A tyrosine on a helix of ZapA, a cell division protein from Selenomonadaceae, stands out in this binding site, where both helices of a 68-residue minibinder meet it. Nothing here has been assayed: the structures and every effect on binding are computed predictions.

The target sequence: MAEEKQTIQRVVVEMFGQSYQLKTDEPDRLKRLAAESDRRIKEMSKKVRSFDVQRIAVLSVLQLMDEYEQLRRDYDELVQLLEEK

The starting binder: MSEENLKKMILGIFLLTGIINDLKELNKINARRARRGEMSEEDKREVKRHFEEGFAKIDAIFEAIAAL

Backbone model:
Amino acid sequence: MAEEKQTIQRVVVEMFGQSYQLKTDEPDRLKRLAAESDRRIKEMSKKVRSFDVQRIAVLSVLQLMDEYEQLRRDYDELVQLLEEK
Amino acid sequence: MSEENLKKMILGIFLLTGIINDLKELNKINARRARRGEMSEEDKREVKRHFEEGFAKIDAIFEAIAAL
């Protein structure tokens, strides 16, 4: 188990009709992340009722920008906690 | 946009999803630890360093996507 995590493996993942060969020492984690990313893109396609792949990808990036801004706000709160005496 | 750039953008979505989700979970864990007084000063410094490294990666990926 642990020895396999130290070995770099090549894994093929498919996301939104695109195939990627990626190197990882955690192939199960990489596959789960690829499935989650694919789900995000497919949910955006349903939300905007479009199969325009470029538009969906751009909108997915914008969604991630919004999530990142929320993470930054949450982190600011964490920093305040870390600095309390 | 070219098919190569679309492939890069989808890869960027994959990478951003992973880093953002990891940091969201770490933020929740460390907020609980902080409220319980379970963090040394060294722990606090390491947490800040780790988040700042993750933010730099996220920023770089967004910048790379914007350049497409």

That tyrosine is target Tyr68. Each candidate makes a single mutation in the parent sequence, meaning the best binder so far, and a mutation is carried forward only if predicted binding improves.

Q: Binder Ala31, in helix 1, only grazes target Leu78 and Leu81. What is the verdict on Ala31Ile?

A: Neutral, with predicted binding about the same. Isoleucine rests against both leucines and target Glu77. Binder Ala34 reaches target Leu81 and binder Arg35 forms a salt bridge with Glu77, while binder Asn27 loses its packing against target Asp74. The gains and the loss may offset each other.

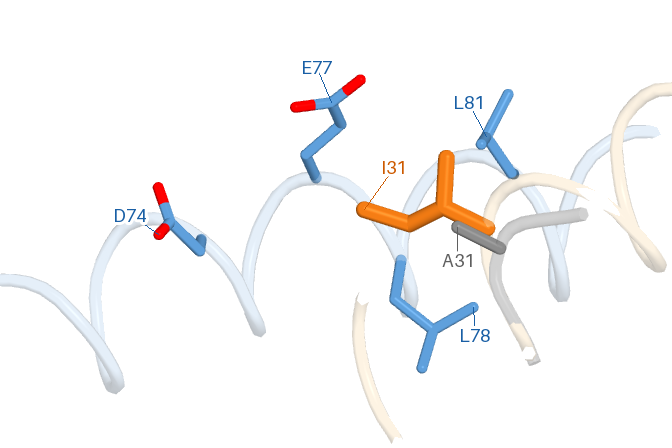
Ala31Ile, with the old side chain in gray, the new one in orange, and target Asp74, Glu77, Leu78 and Leu81 in blue. Each close-up shows one of several predicted models, with close polar atoms joined by dashes; the text goes by what most predictions agree on, which may be fewer bonds.

Q: Binder Lys7, in helix 1, lies against target Tyr20 and makes hydrogen bonds involving backbone atoms with it and with target Ser19. Would I regret ordering Lys7His?

A: Not really; modelled binding hardly changes. Histidine gives up the Ser19 bond but touches target Gln18 and hydrogen-bonds to Tyr20, plausibly an even trade. Binder Phe14 also loses touch with target Ser37.

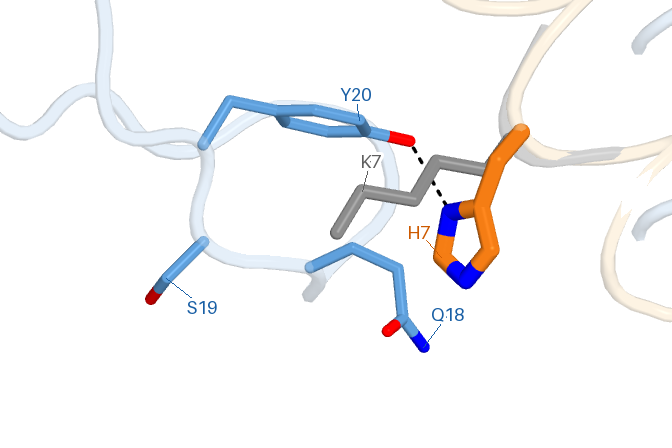
Lys7His beside target Gln18, Ser19 and Tyr20.

Q: Binder Phe51, in helix 2, leans on target Tyr75 and Leu78. If my budget covers only improvements, does Phe51Met qualify?

A: It does not; predicted binding is flat. Methionine keeps only Tyr75, and binder Asn27 stops packing against target Asp74. New hydrogen bonds may compensate, one from binder Glu52 to Tyr75 and a backbone bond between binder Phe55 and target Tyr68.

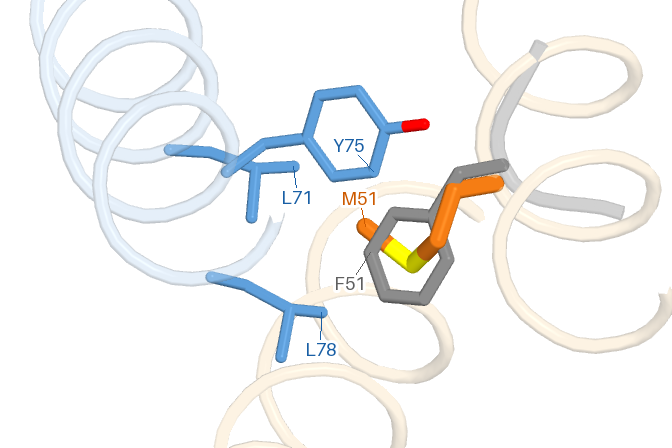
Phe51Met with target Leu71, Tyr75 and Leu78.

Q: Binder Val47, in helix 2, just brushes target Leu78 and Leu82. How does Val47Ile rate as a modification?

A: Neutral, most likely, going by the prediction. The extra carbon apparently fails to close the gap, since both contacts stay faint. Packing between binder Asn27 and target Asp74 is lost.

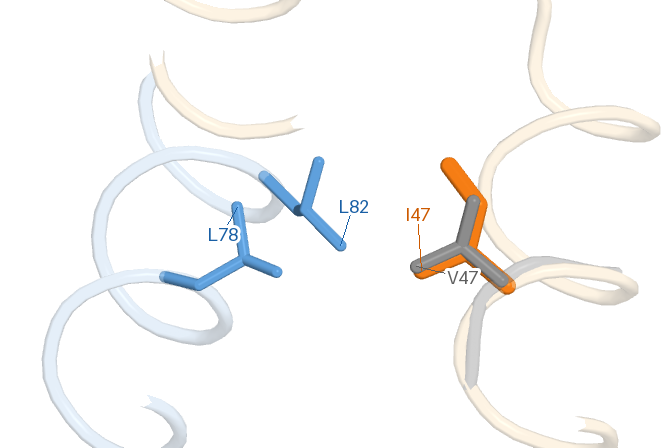
Val47Ile near target Leu78 and Leu82.

Q: Binder Ile10, in helix 1, sits among target Met15, Phe16 and Tyr20. Is Ile10Thr positive, negative or null for affinity?

A: Null is the expected effect. The smaller, more polar threonine loses Phe16 but retains Met15 and Tyr20. It branches close to the backbone as isoleucine does, which may preserve enough of the fit.

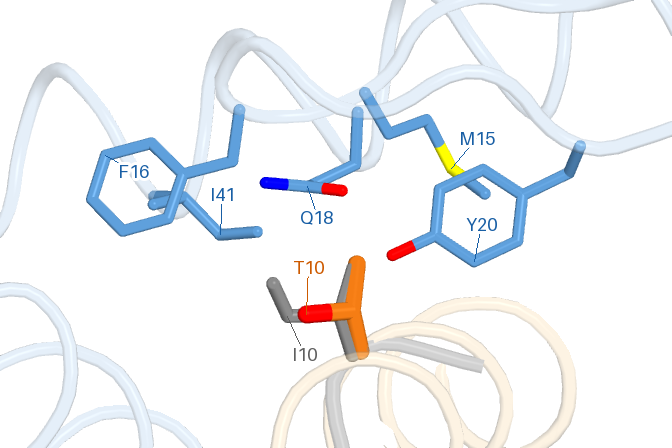
Ile10Thr among target Met15, Phe16, Gln18, Tyr20 and Ile41.

Q: Binder Lys48, in helix 2, touches target Leu82 and forms a salt bridge with target Glu83. What is the verdict on Lys48Met?

A: Neutral; computed binding holds steady. Methionine keeps the Leu82 contact but has no charge to pair with Glu83. The bridge seems worth little, as is common when water competes for the charges.

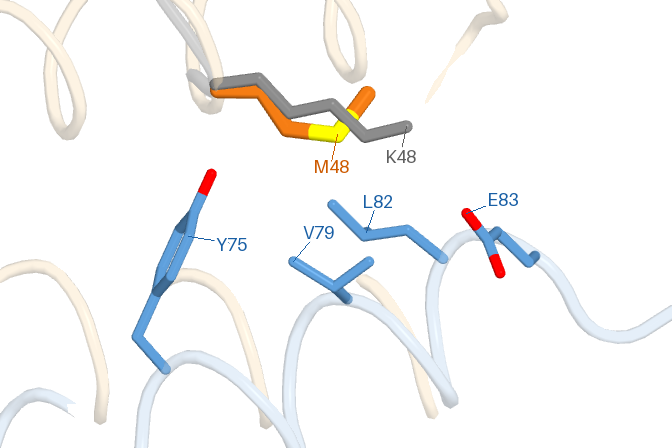
Lys48Met with target Tyr75, Val79, Leu82 and Glu83.

Q: The parent sequence still has Ala31 in helix 1, scarcely reaching target Leu78 and Leu81. Is Ala31Met an order I would regret?

A: Not especially, as binding is predicted to stay level. Like isoleucine, methionine meets target Glu77, Leu78 and Leu81. Again binder Ala34 gains Leu81 and binder Asn27 loses packing with target Asp74. Extra nonpolar bulk here appears to bring no net benefit.

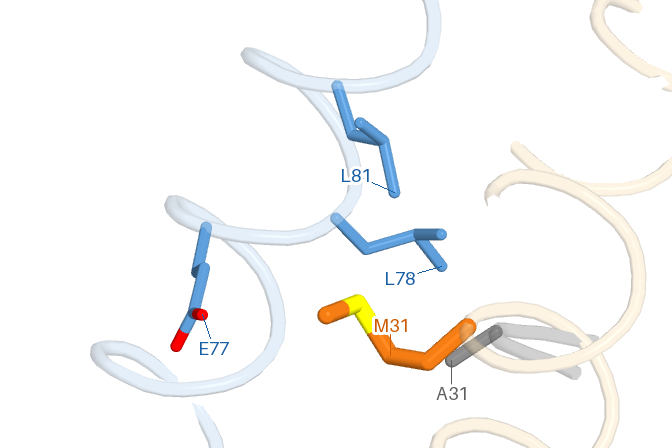
Ala31Met beside target Glu77, Leu78 and Leu81.

Q: Binder Phe14, in helix 1, occupies a pocket of target Met15, Leu22, Leu30, Leu33, Ala34 and Ser37. Does Phe14Asn earn a place in a budget reserved for improvements?

A: It does not; modelled binding is about equal. Asparagine keeps Met15, Leu33 and Ser37, loses the rest, and adds a hydrogen bond to Ser37. That bond may make up for the lost packing, or the ring may contribute less than its contacts suggest.

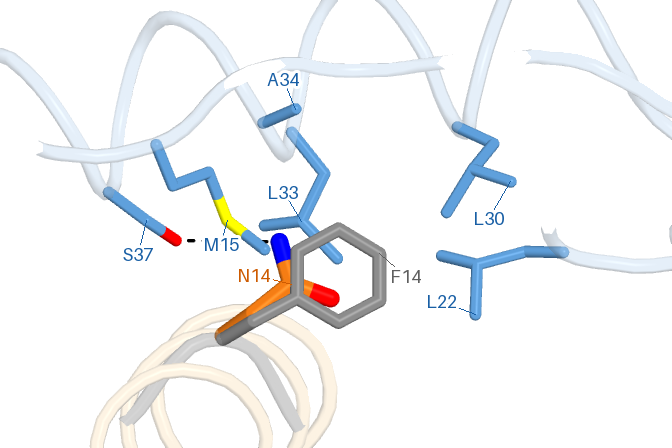
Phe14Asn among target Met15, Leu22, Leu30, Leu33, Ala34 and Ser37.

Q: Binder Lys44, in helix 2, rests on target Leu82 and hydrogen-bonds to its backbone. How should Lys44Thr be rated?

A: Probably neutral for predicted binding. Threonine keeps the contact without the bond. Binder Ala34 picks up target Leu81 and Leu82, and binder Lys48 shifts from Leu82 to target Val79, suggesting that this end of the interface has several comparable arrangements.

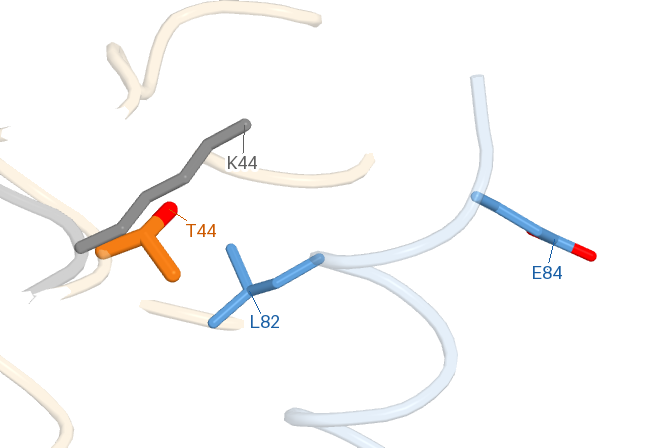
Lys44Thr near target Leu82 and Glu84.

Q: Binder Asn21, in helix 1, hydrogen-bonds to target Glu36. Does Asn21Arg count as positive, negative or null for affinity?

A: Most likely null, as computed. Arginine forms a salt bridge with Glu36 but approaches the like charge of target Arg29, and binder Lys24 loses its bridge to target Glu67. These effects may cancel.

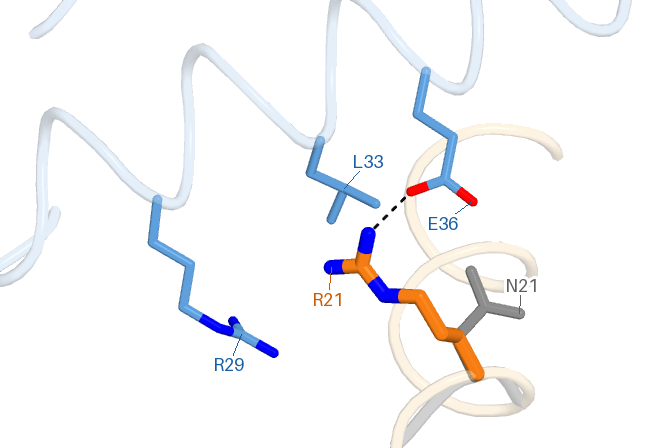
Asn21Arg with target Arg29, Leu33 and Glu36.

Q: Binder Glu52, in helix 2, has no lasting contact with the target. What is the verdict on Glu52Arg?

A: Neutral, with no real change in predicted binding. Arginine finds no stable partner either, which is probably why reversing the charge matters so little.

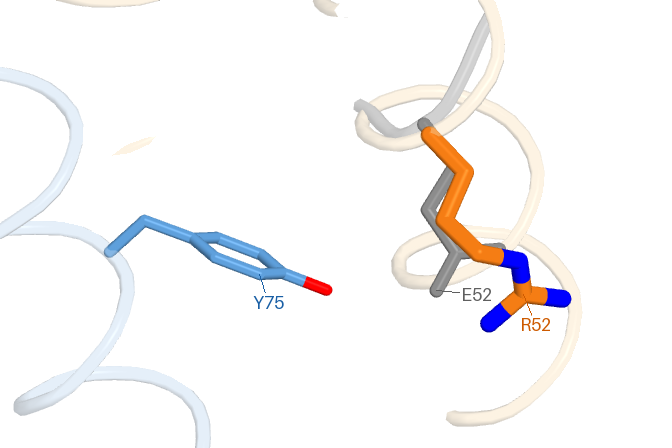
Glu52Arg near target Tyr75.

Q: Binder Ile19, in helix 1, does not consistently touch the target. Would ordering Ile19Leu be cause for regret?

A: Not really; expected binding is much the same. Leucine also stays clear, so the target presumably feels little of the altered branching.

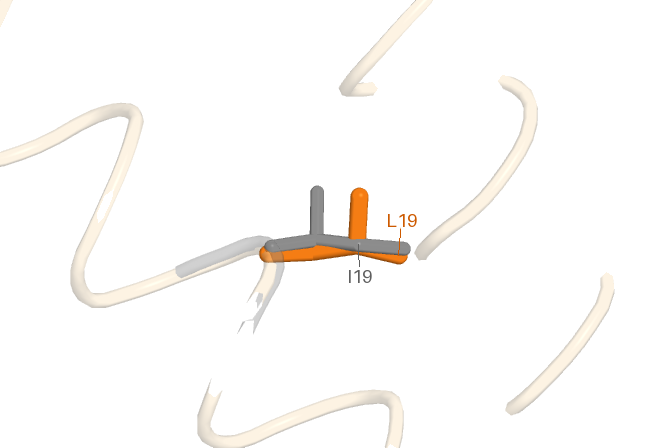
Ile19Leu, with no target residue close enough to draw.

Q: Binder Leu23, in helix 1, lies against target Leu71. If I pay only for improvements, does Leu23Tyr make the cut?

A: No, computed binding is flat. Tyrosine meets the same leucine, and a backbone hydrogen bond appears between binder Phe55 and target Tyr68. The ring finds no new partner and seems simply to do the old job.

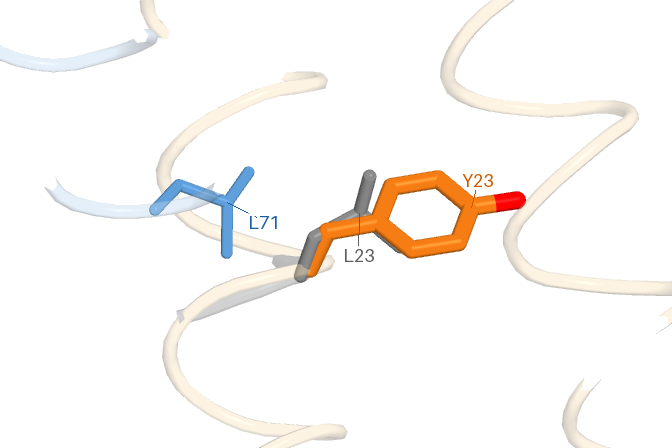
Leu23Tyr beside target Leu71.

Q: Val47 remains in helix 2 of the parent sequence, in faint contact with target Leu78 and Leu82. How does Val47Leu rate?

A: Neutral is the likeliest reading of the prediction. Leucine settles against Leu78, and binder Ala34 gains target Leu81. However, binder Asn27 loses its hydrogen bond to the backbone of target Asp74, and binder Asn30 and Arg35 release Leu78 and Leu81, respectively. Closer packing here apparently comes at the neighbours' expense.

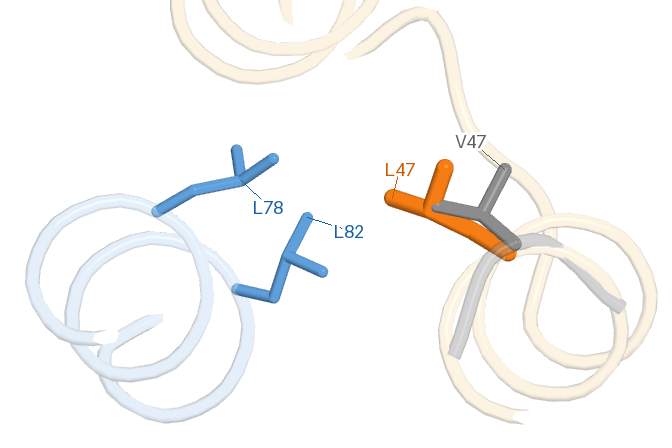
Val47Leu with target Leu78 and Leu82.

Q: Binder Asn21, in helix 1, still hydrogen-bonds to target Glu36. Is Asn21Lys positive, negative or null for affinity?

A: Null, by prediction. Lysine makes a salt bridge with Glu36 without the drawbacks seen for arginine, yet does no better. The simpler inference for both is that a bridge here is worth about as much as the original hydrogen bond.

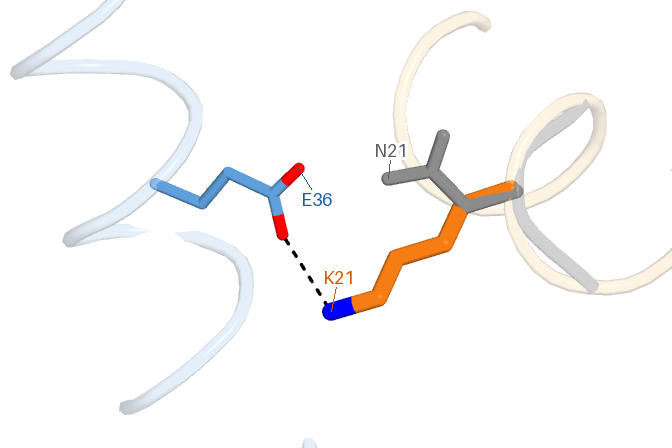
Asn21Lys beside target Glu36.

Q: Binder Asp22, in helix 1, forms a salt bridge with target Arg29. What is the verdict on Asp22Arg?

A: Neutral; modelled binding is essentially unchanged. An attractive pair gives way to neighbouring positive charges, which would ordinarily be costly. The contacts do not explain this tolerance.

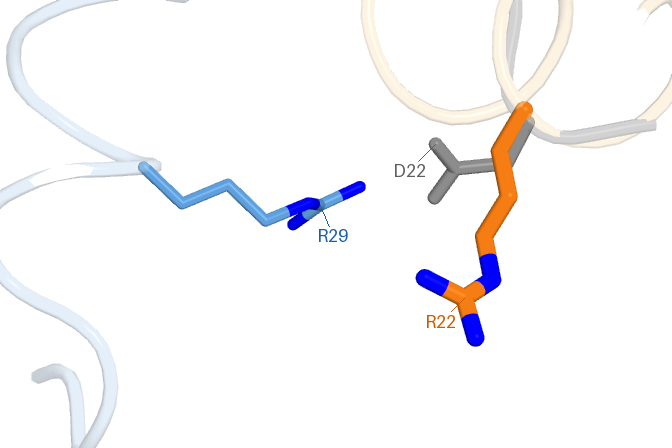
Asp22Arg near target Arg29.

Q: Binder Phe14, in helix 1, still sits among target Met15, Leu22, Leu30, Leu33, Ala34 and Ser37. Would I regret ordering Phe14Met?

A: No, it improves predicted binding, and this candidate becomes the parent sequence. Methionine keeps all those partners except Leu22, which binder Leu11 now touches. A flexible nonpolar chain probably fits this largely hydrophobic pocket more comfortably than a rigid ring, while reaching Leu30 and Ala34, which the shorter asparagine misses.

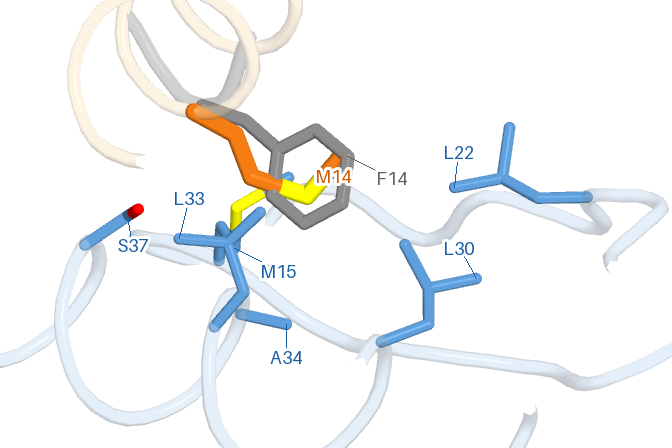
Phe14Met among target Met15, Leu22, Leu30, Leu33, Ala34 and Ser37.

Q: Binder Thr17, in helix 1, touches target Leu33 and Glu36 and hydrogen-bonds to target Arg40. On a budget for improvements alone, does Thr17Ile qualify?

A: It qualifies; predicted binding goes up, and the mutation joins Phe14Met in the parent sequence. Isoleucine gives up the hydrogen bond and Glu36, nestling against target Leu33, Ser37, Arg40 and Leu64. Binder Ile13 loses touch with target Ser60. Nonpolar packing between the target's leucines likely outweighs what the threonine hydroxyl offers.

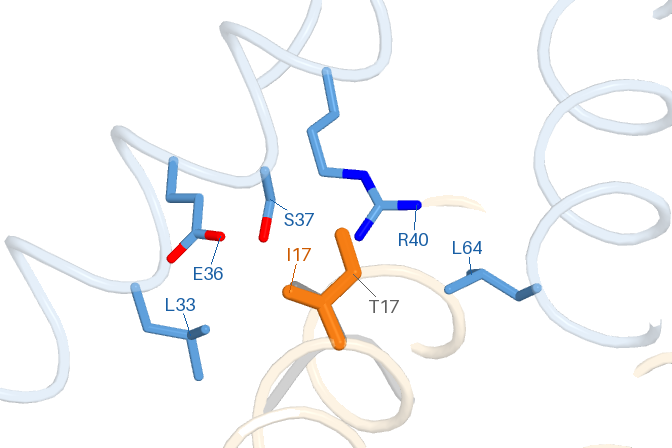
Thr17Ile with target Leu33, Glu36, Ser37, Arg40 and Leu64.

Q: With Met14 and Ile17 now in helix 1, binder Asn21 retains its hydrogen bond to target Glu36. How does Asn21Arg rate in this setting?

A: Neutral, most likely, for computed binding, so asparagine stays. This time arginine only skims target Leu33 and Glu36, and binder Lys24 again loses its bridge to target Glu67. The arginine's earlier salt bridge is absent, suggesting that it depends on the surrounding sequence.

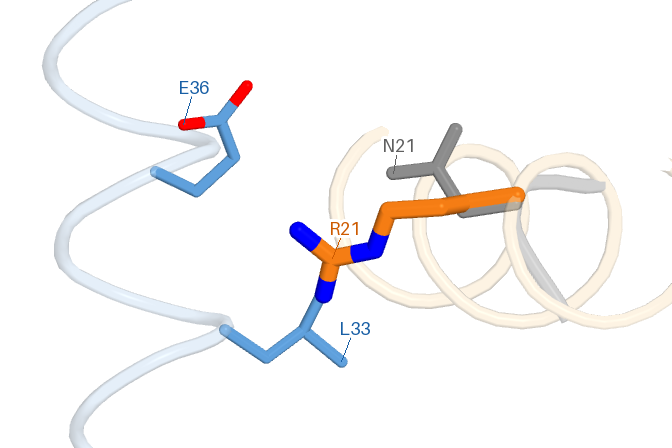
Asn21Arg near target Leu33 and Glu36.

The best design carries Phe14Met and Thr17Ile. It is predicted to bind far better than the starting binder, and its interface is modelled with confidence.

Its sequence: MSEENLKKMILGIMLLIGIINDLKELNKINARRARRGEMSEEDKREVKRHFEEGFAKIDAIFEAIAAL

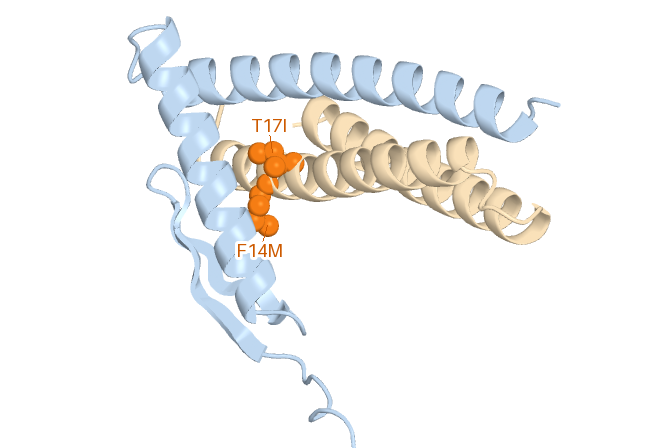
The whole final complex, with the target in pale blue, the binder in pale orange, and the side chains from Phe14Met and Thr17Ile as orange spheres.

Against this target, the predictions favor a long hydrophobic face spread over both binder helices. In helix 1, binder Ile10 and Leu11 cover the strands around target Tyr20, while binder Met9, Ile13 and Leu16 follow the helix from target Ala57 to Leu64. Binder Ile20, Phe55, Ile58 and Phe62 surround target Tyr68, and binder Asp59 hydrogen-bonds to it. Most of these positions go unmutated, so their importance is inferred from the modelled structure.

The clearest preferences are for a flexible, nonpolar side chain with good reach at binder position 14 and a branched, nonpolar one at position 17, both beside target Leu33 and Ser37. The benefit of isoleucine is seen only with that methionine already present. No candidate is predicted to bind clearly worse, so what to avoid is mainly unproductive change: extra bulk at binder positions 23, 31 and 47, altered charge at 21, 22, 44 and 48, and substitutions at 19 and 52, which lie off the contact surface. The predictions favor a good nonpolar fit around target Leu33 over simply adding contacts or salt bridges.